Designing a minibinder against a bacterial dehydratase

The surface this binder covers is one face of a helix, together with neighbouring strands and loops, on 4a-hydroxytetrahydrobiopterin dehydratase from Flavobacteriales. All structures and binding changes here are computed from predicted interfaces, not measured.

The target sequence: MNTHGLNKSLKNLKYNWKIIDNKIQIKVEFKDFVTAFEFMQEISKECIRINHHPNWTNSYNKLKISLFTHDLQKITDLDFKLAKIIDHKLSEYKI

The starting binder, 67 residues long with two helices: MDDDDDDGLLEWLRQLRRQMLKGFREFLEEARESGDDDPEELREIARGFARQMRKLEALMAEAAERN

Co-folded model of the target and the binder:
């Protein structure tokens, strides 16, 4: 996917995803610690189902999510599929 | 050794477990330092955390079966 296709795909996402270091990233803040973990568990179920996962960093109620396909060394349609799943779940948490 | 965790879902989930444990420890330290450590509130949070850890362990078992 070229840079033009990446920007179009980003505009189709609901939340403020950005391209940083050739990865698509988002930072989110949840209501509390338990809510952040509930979110991560729900996303983990989807990651198992589609056999694709993010890199993420969590500190209390804050979460940074980075999407990248390491086998192909680039952002792929699978990364955007996961980003859309994350977008949908985020809408359920009043983010 | 770098922490490039794209070797598989199981290793990724193991790192998530470590991050969750670290986050809970930091939460407890901050609560103690701030003096806002109501024992009943902390128990409720600990129960929520334990519930999430059990769910994660189940996901780790599922990931192990898929590999």
């Amino acid at each position: 996917m070229n840079t033009h296709g990446l920007n179009k795909s980003l505009k189709n996402l609901k939340y403020n995803w950005k391209i940083i270091d050739n990865k698509i990233q988002i930072k989110v803040e949840f209501k509390d610690f338990v809510t952040a973990f509930e979110f991560m568990q729900e996303i983990s179920k989807e990651c198992i189902r589609i056999n694709h996962h993010p890199n993420w960093t969590n500190s209390y109620n804050k979460l940074k999510i980075s999407l990248f396909t390491h086998d192909l060394q680039k952002i792929t349609d699978l990364d955007f599929k996961l980003a859309k799943i994350i977008d949908h779940k985020l809408s359920e948490y009043k983010i | 050794m770098d922490d490039d965790d794209d070797d598989g879902l199981l290793e990724w989930l193991r790192q998530l477990r470590r991050q969750m444990l670290k986050g809970f420890r930091e939460f407890l330290e901050e609560a103690r330092e701030s003096g806002d450590d109501d024992p009943e509130e902390l128990r409720e949070i600990a129960r929520g955390f334990a519930r999430q850890m059990r769910k994660l362990e189940a996901l780790m078992a599922e990931a192990a079966e898929r590999n």

Every swap is in the binder, and each trial is built on and compared with the incumbent, the best design so far.

Where does predicted binding stand with valine in place of Asp5, arginine in place of Leu9, leucine in place of Glu30 and asparagine in place of Lys55? Behind the starting design, with no reliable pose. Leu9 lies against the target's Cys47, Ile48 and His53, a partly oily patch that may resist arginine. Leucine also cannot reproduce Glu30's hydrogen bond to target Tyr60, so the cause stays open.

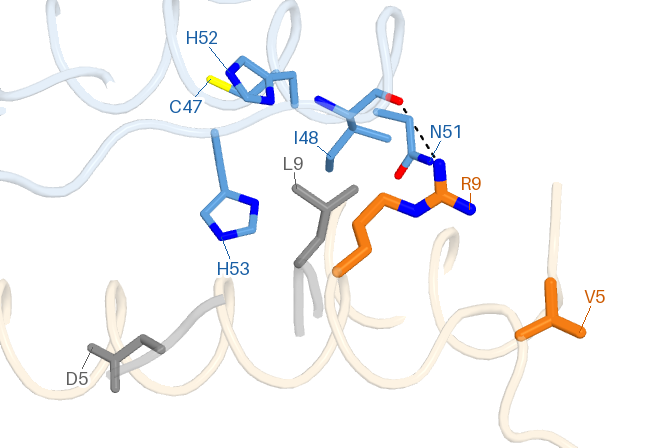
Arginine replacing Leu9 and valine replacing Asp5, with target Cys47, Ile48 and His53; old side chains are gray, new ones orange and target residues blue. In every panel, a dashed line is a polar contact in that particular model; a bond that most other predictions lack is treated as absent in the text.

Would lysine in place of Leu13, isoleucine in place of Met20, lysine in place of Phe49 and glutamine in place of Leu56 be predicted to bind better or worse? Worse, and the placement becomes uncertain. Leu13 meets the target's Ile48, Met20 its Phe37, and Phe49 both Phe33 and Phe37. Putting charges against such hydrophobic partners is a plausible cost.

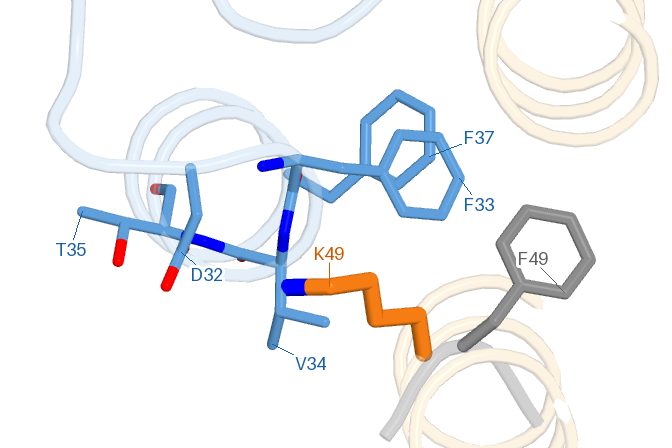
Lysine replacing Phe49, overlaid on the earlier pose, with target Phe33, Val34 and Phe37.

Do phenylalanine in place of Trp12 and methionine in place of Gly23 make the binder stickier in the model? Yes, and both carry forward. The smaller ring keeps the target's His53, Pro54 and Trp56 but gives up Ser44, Cys47 and a hydrogen bond to Pro54's backbone. Where glycine only grazes target Phe33, methionine reaches Phe33, Asn58 and Tyr60. Filling that space may outweigh the losses, though neither swap is tested alone.

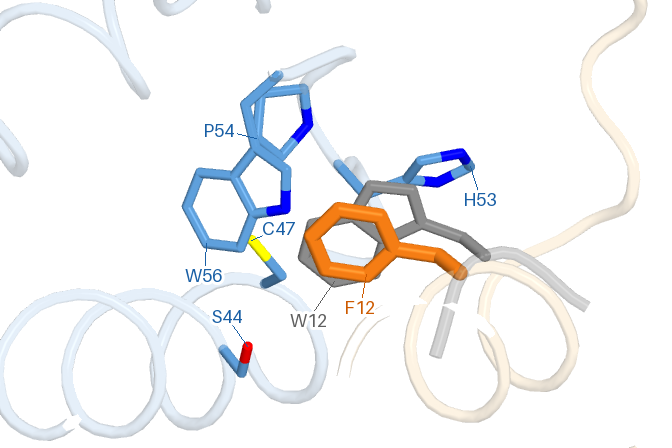
Phenylalanine replacing Trp12, with target His53, Pro54 and Trp56.

Where does isoleucine in place of Glu26 leave predicted binding? About level with the incumbent, which stays. Glutamate hydrogen-bonds to the target's Tyr60, while isoleucine finds no lasting partner. That bond seems to add little here, perhaps because water competes for it.

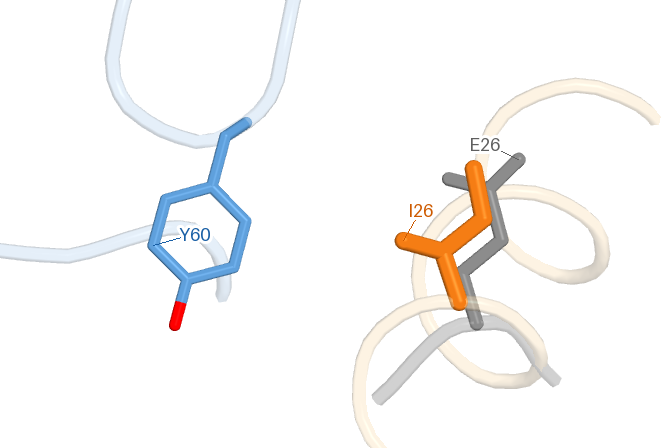
Isoleucine replacing Glu26, with target Tyr60.

Is binding expected to be better or worse with glutamate in place of Asp6 and lysine in place of Leu16? Far worse, with no trustworthy pose. Asp6 has no stable contact, whereas Leu16 rests on the target's Met40 and Trp56. A charge buried there is the likelier cause.

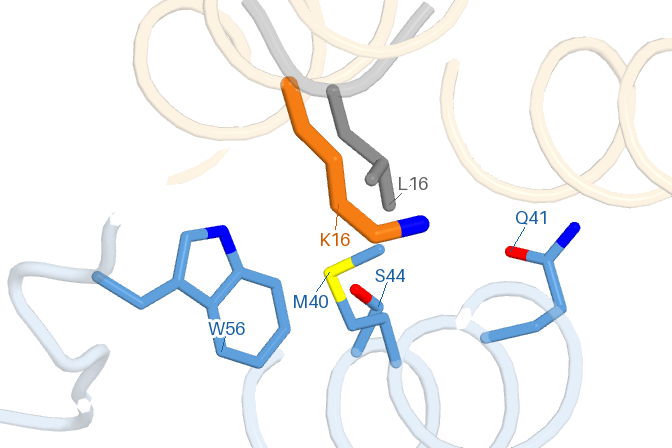
Lysine replacing Leu16, with target Met40 and Trp56.

Do alanine in place of Leu13 and glutamine in place of Met20 increase modelled stickiness? No, it falls sharply, and the pose is unresolved. Leu13 now only brushes the target's Ser44 and Ile48, while Met20 leans on its Phe37. Shortening one and making the other polar probably thins the first helix's hydrophobic face.

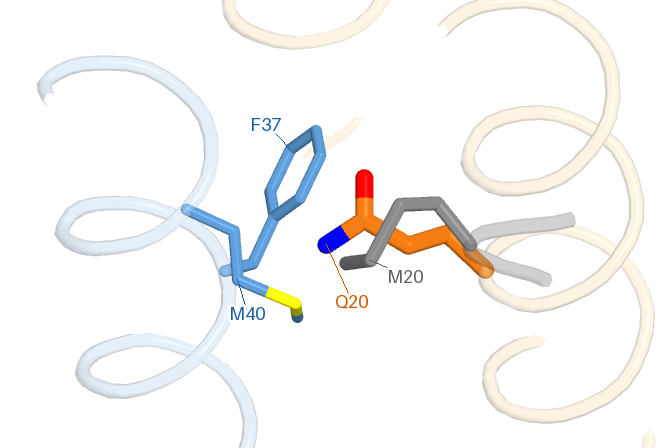
Glutamine replacing Met20, overlaid on the earlier pose, with target Phe37 and Met40.

How does a variant with leucine in place of Phe12 and tryptophan in place of Leu16 rank for predicted binding? Behind the incumbent. Leucine keeps phenylalanine's partners, and tryptophan adds the target's Phe37 and Gln41 to Met40 and Trp56. Elsewhere, binder Lys55 gains Gln41, but Phe27 loses target Phe33 and Leu59 loses Ile48. The bulky ring may shift the helices, or leucine may fit less snugly.

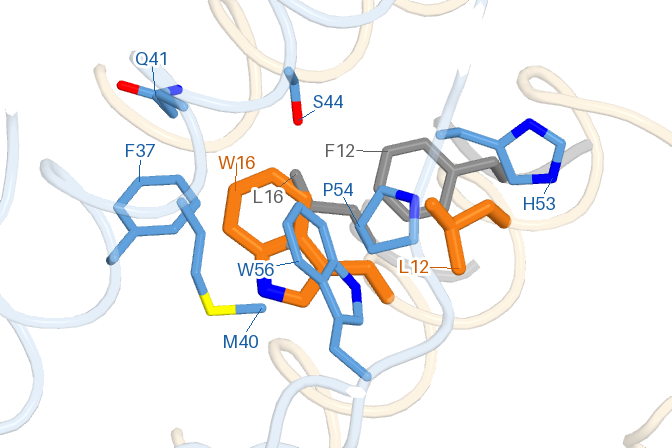
Leucine replacing Phe12 and tryptophan replacing Leu16, with target Phe37, Met40, His53 and Trp56.

Would isoleucine in place of Asp4, methionine in place of Leu13, asparagine in place of Met23 and glycine in place of Leu59 help or hurt computed binding? They hurt greatly, leaving no dependable pose. Asparagine is short and polar for Met23's place between the target's Phe33 and Tyr60. Glycine removes the side chain covering target Ser44, Lys45 and Ile48, and may loosen the second helix. The blame cannot be divided.

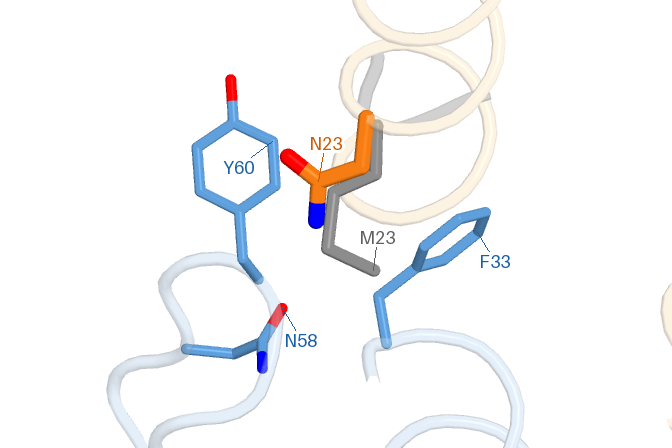
Asparagine replacing Met23, overlaid on the earlier pose, with target Phe33, Asn58 and Tyr60.

Does lysine in place of Leu13, by itself, make a stickier binder in the prediction? No, a much less sticky one, without a settled pose. Leucine's light contact with the target's Ser44 and Ile48 hardly explains so large a drop. The position may be too sheltered for a charge, or may support the binder's own fold.

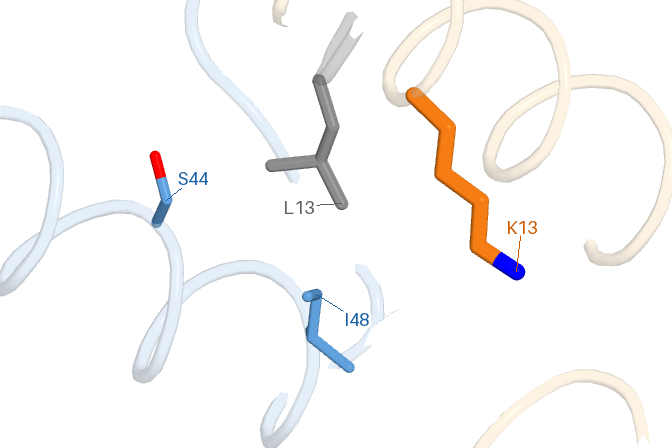
Lysine replacing Leu13, with target Ser44 and Ile48.

Where does modelled binding land with glutamate in place of Asp6, phenylalanine in place of Leu9, methionine in place of Leu13 and isoleucine in place of Met23? Far behind the incumbent, with the placement in doubt. A rigid ring may crowd the target's Cys47 and His53, and branched isoleucine may lack methionine's reach toward Tyr60. Leu13 is also replaced again, so no single swap can be blamed.

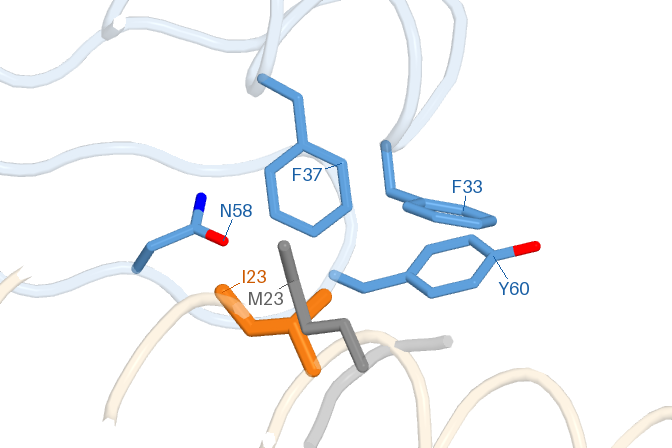
Isoleucine replacing Met23, with target Phe33, Asn58 and Tyr60.

Would methionine in place of Leu9 be predicted to bind better or worse? Better, and this becomes the incumbent. Methionine keeps the target's Cys47, Ile48 and His53 and extends to Asn51 and His52. Its flexible, unbranched chain seems able to follow the loop while remaining hydrophobic.

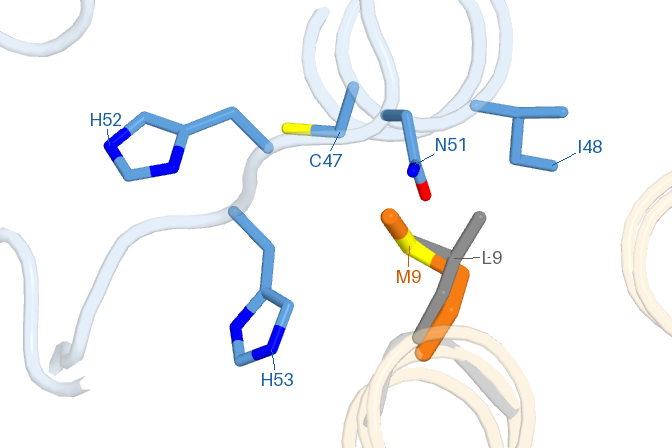
Methionine replacing Leu9, with target Cys47, Ile48, Asn51, His52 and His53.

Does lysine in place of Phe12 raise predicted stickiness? No, it lowers it greatly, and no credible pose emerges. Phenylalanine sits against the rings of the target's His53, Pro54 and Trp56. Lysine offers no flat face, and its charge would probably be poorly hydrated there.

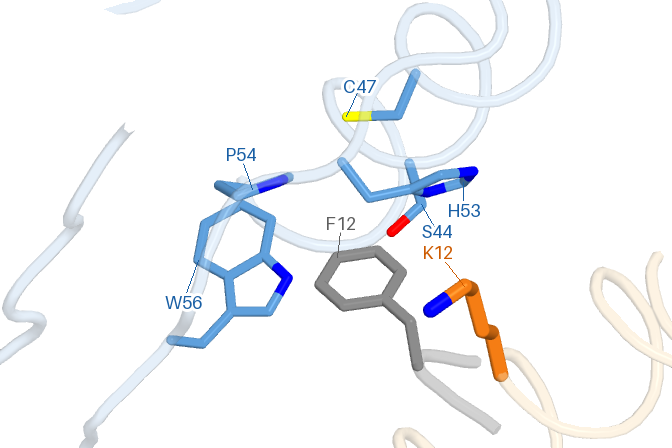
Lysine replacing Phe12, with target His53, Pro54 and Trp56.

Where do lysine in place of Asp5 and valine in place of Leu56 put computed binding? Ahead of the incumbent, so both are kept. Asp5 lies near the target's similarly charged Asp71; lysine removes that likely repulsion without forming a persistent contact. At position 56, side-chain packing on target Gln41 replaces a backbone hydrogen bond to it, and binder Met23 gains target Ser59. Either swap could account for the gain.

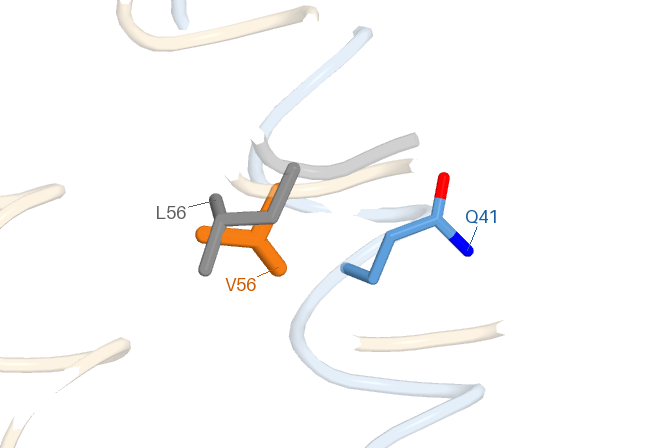
Valine replacing Leu56, with target Gln41.

Is predicted binding better or worse with serine in place of Gly8, alanine in place of Gly48, valine in place of Phe49 and leucine in place of Gln52? Better, and all four join the incumbent. Serine turns a glancing contact with the target's His53 into a hydrogen bond. Leucine gives up a hydrogen bond to target Gln41, keeps Glu38 and adds Phe37, which binder Gln19 now also meets. Positions 48 and 49 only skim the target before and after, though alanine may steady the helix. The credit belongs to the set.

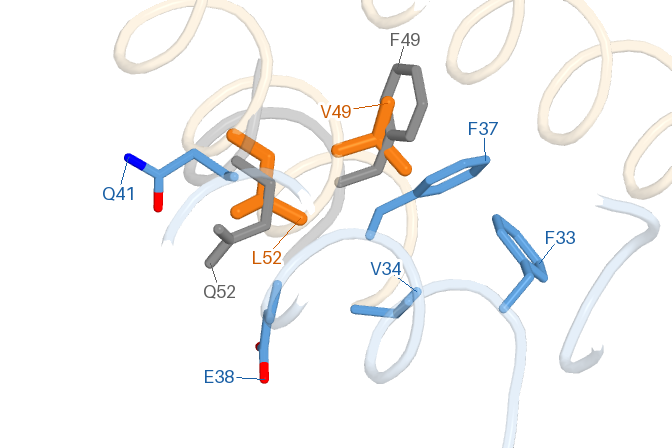
Leucine replacing Gln52 and valine replacing Phe49, with target Phe33, Phe37, Glu38 and Gln41.

Do methionine in place of Gln19 and isoleucine in place of Glu26 make the modelled binder stickier? No, far less sticky. Gln19 hydrogen-bonds to the side chain and backbone of the target's Asn58 and touches Phe37; methionine keeps only packing on Asn58. Isoleucine again loses target Tyr60, and binder Arg66 stops packing against Ile48. Since the Glu26 swap was neutral in an earlier design, losing Gln19 is the likelier cause.

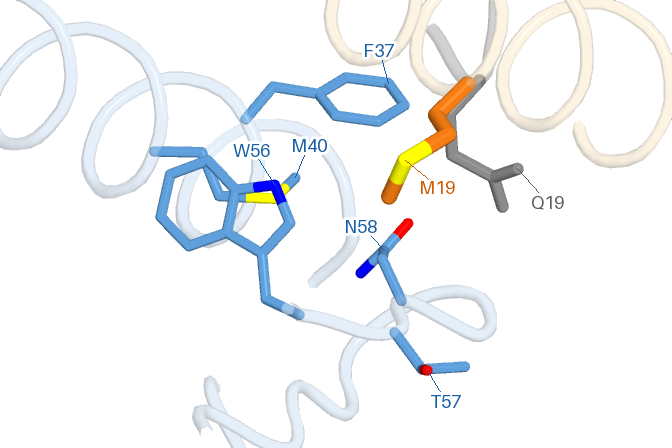
Methionine replacing Gln19, with target Phe37, Trp56 and Asn58.

How does expected binding compare with histidine in place of Phe27 and valine in place of Leu42? About level, and the incumbent stays. Histidine meets the target's Phe33 as phenylalanine does, suggesting either ring serves. Position 42 has no regular target contact in either form.

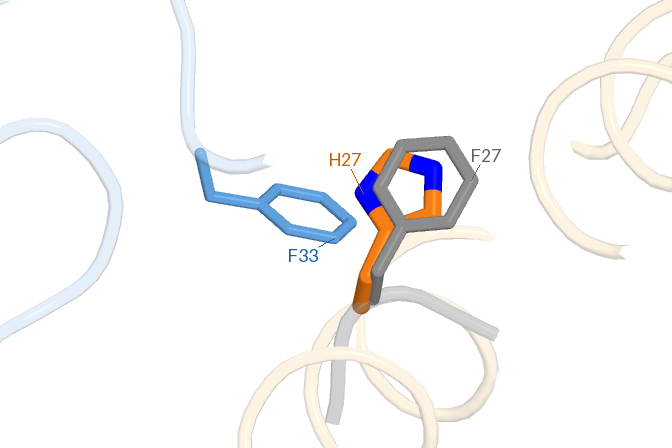
Histidine replacing Phe27, with target Phe33.

The best design overall comes from the fourteenth trial, with a confidently modelled interface and far better predicted binding than the start. It carries Lys5, Ser8, Met9, Phe12, Met23, Ala48, Val49, Leu52 and Val56.

Its sequence: MDDDKDDSMLEFLRQLRRQMLKMFREFLEEARESGDDDPEELREIARAVARLMRKVEALMAEAAERN

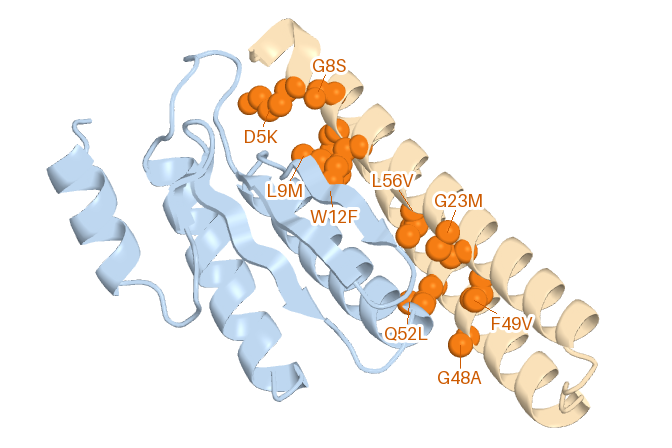
The final complex, target pale blue and binder pale orange, with side chains that differ from the start as orange spheres.

What does this target want from a binder? The predictions favor a hydrophobic stripe along the first helix: flexible methionine at 9 for the target's Cys47 and His53 region, phenylalanine at 12 for Pro54 and Trp56, leucines at 13 and 16 for Ile48 and Met40, and methionines at 20 and 23 for Phe37 and Tyr60. On the second helix, they favor aliphatic side chains at 52, 56 and 59, facing target Phe37, Gln41 and Ile48. Several of these preferences rest on grouped swaps.

The favored polar residues have specific partners: Gln19 with the target's Asn58 and, less certainly, Ser8 with His53. Positions 26 and 27 look more tolerant. The predictions argue most clearly against lysine at 12 or 13, and more tentatively against charge at 9 or 16, extra bulk at 16, and an acidic residue near the target's Asp71.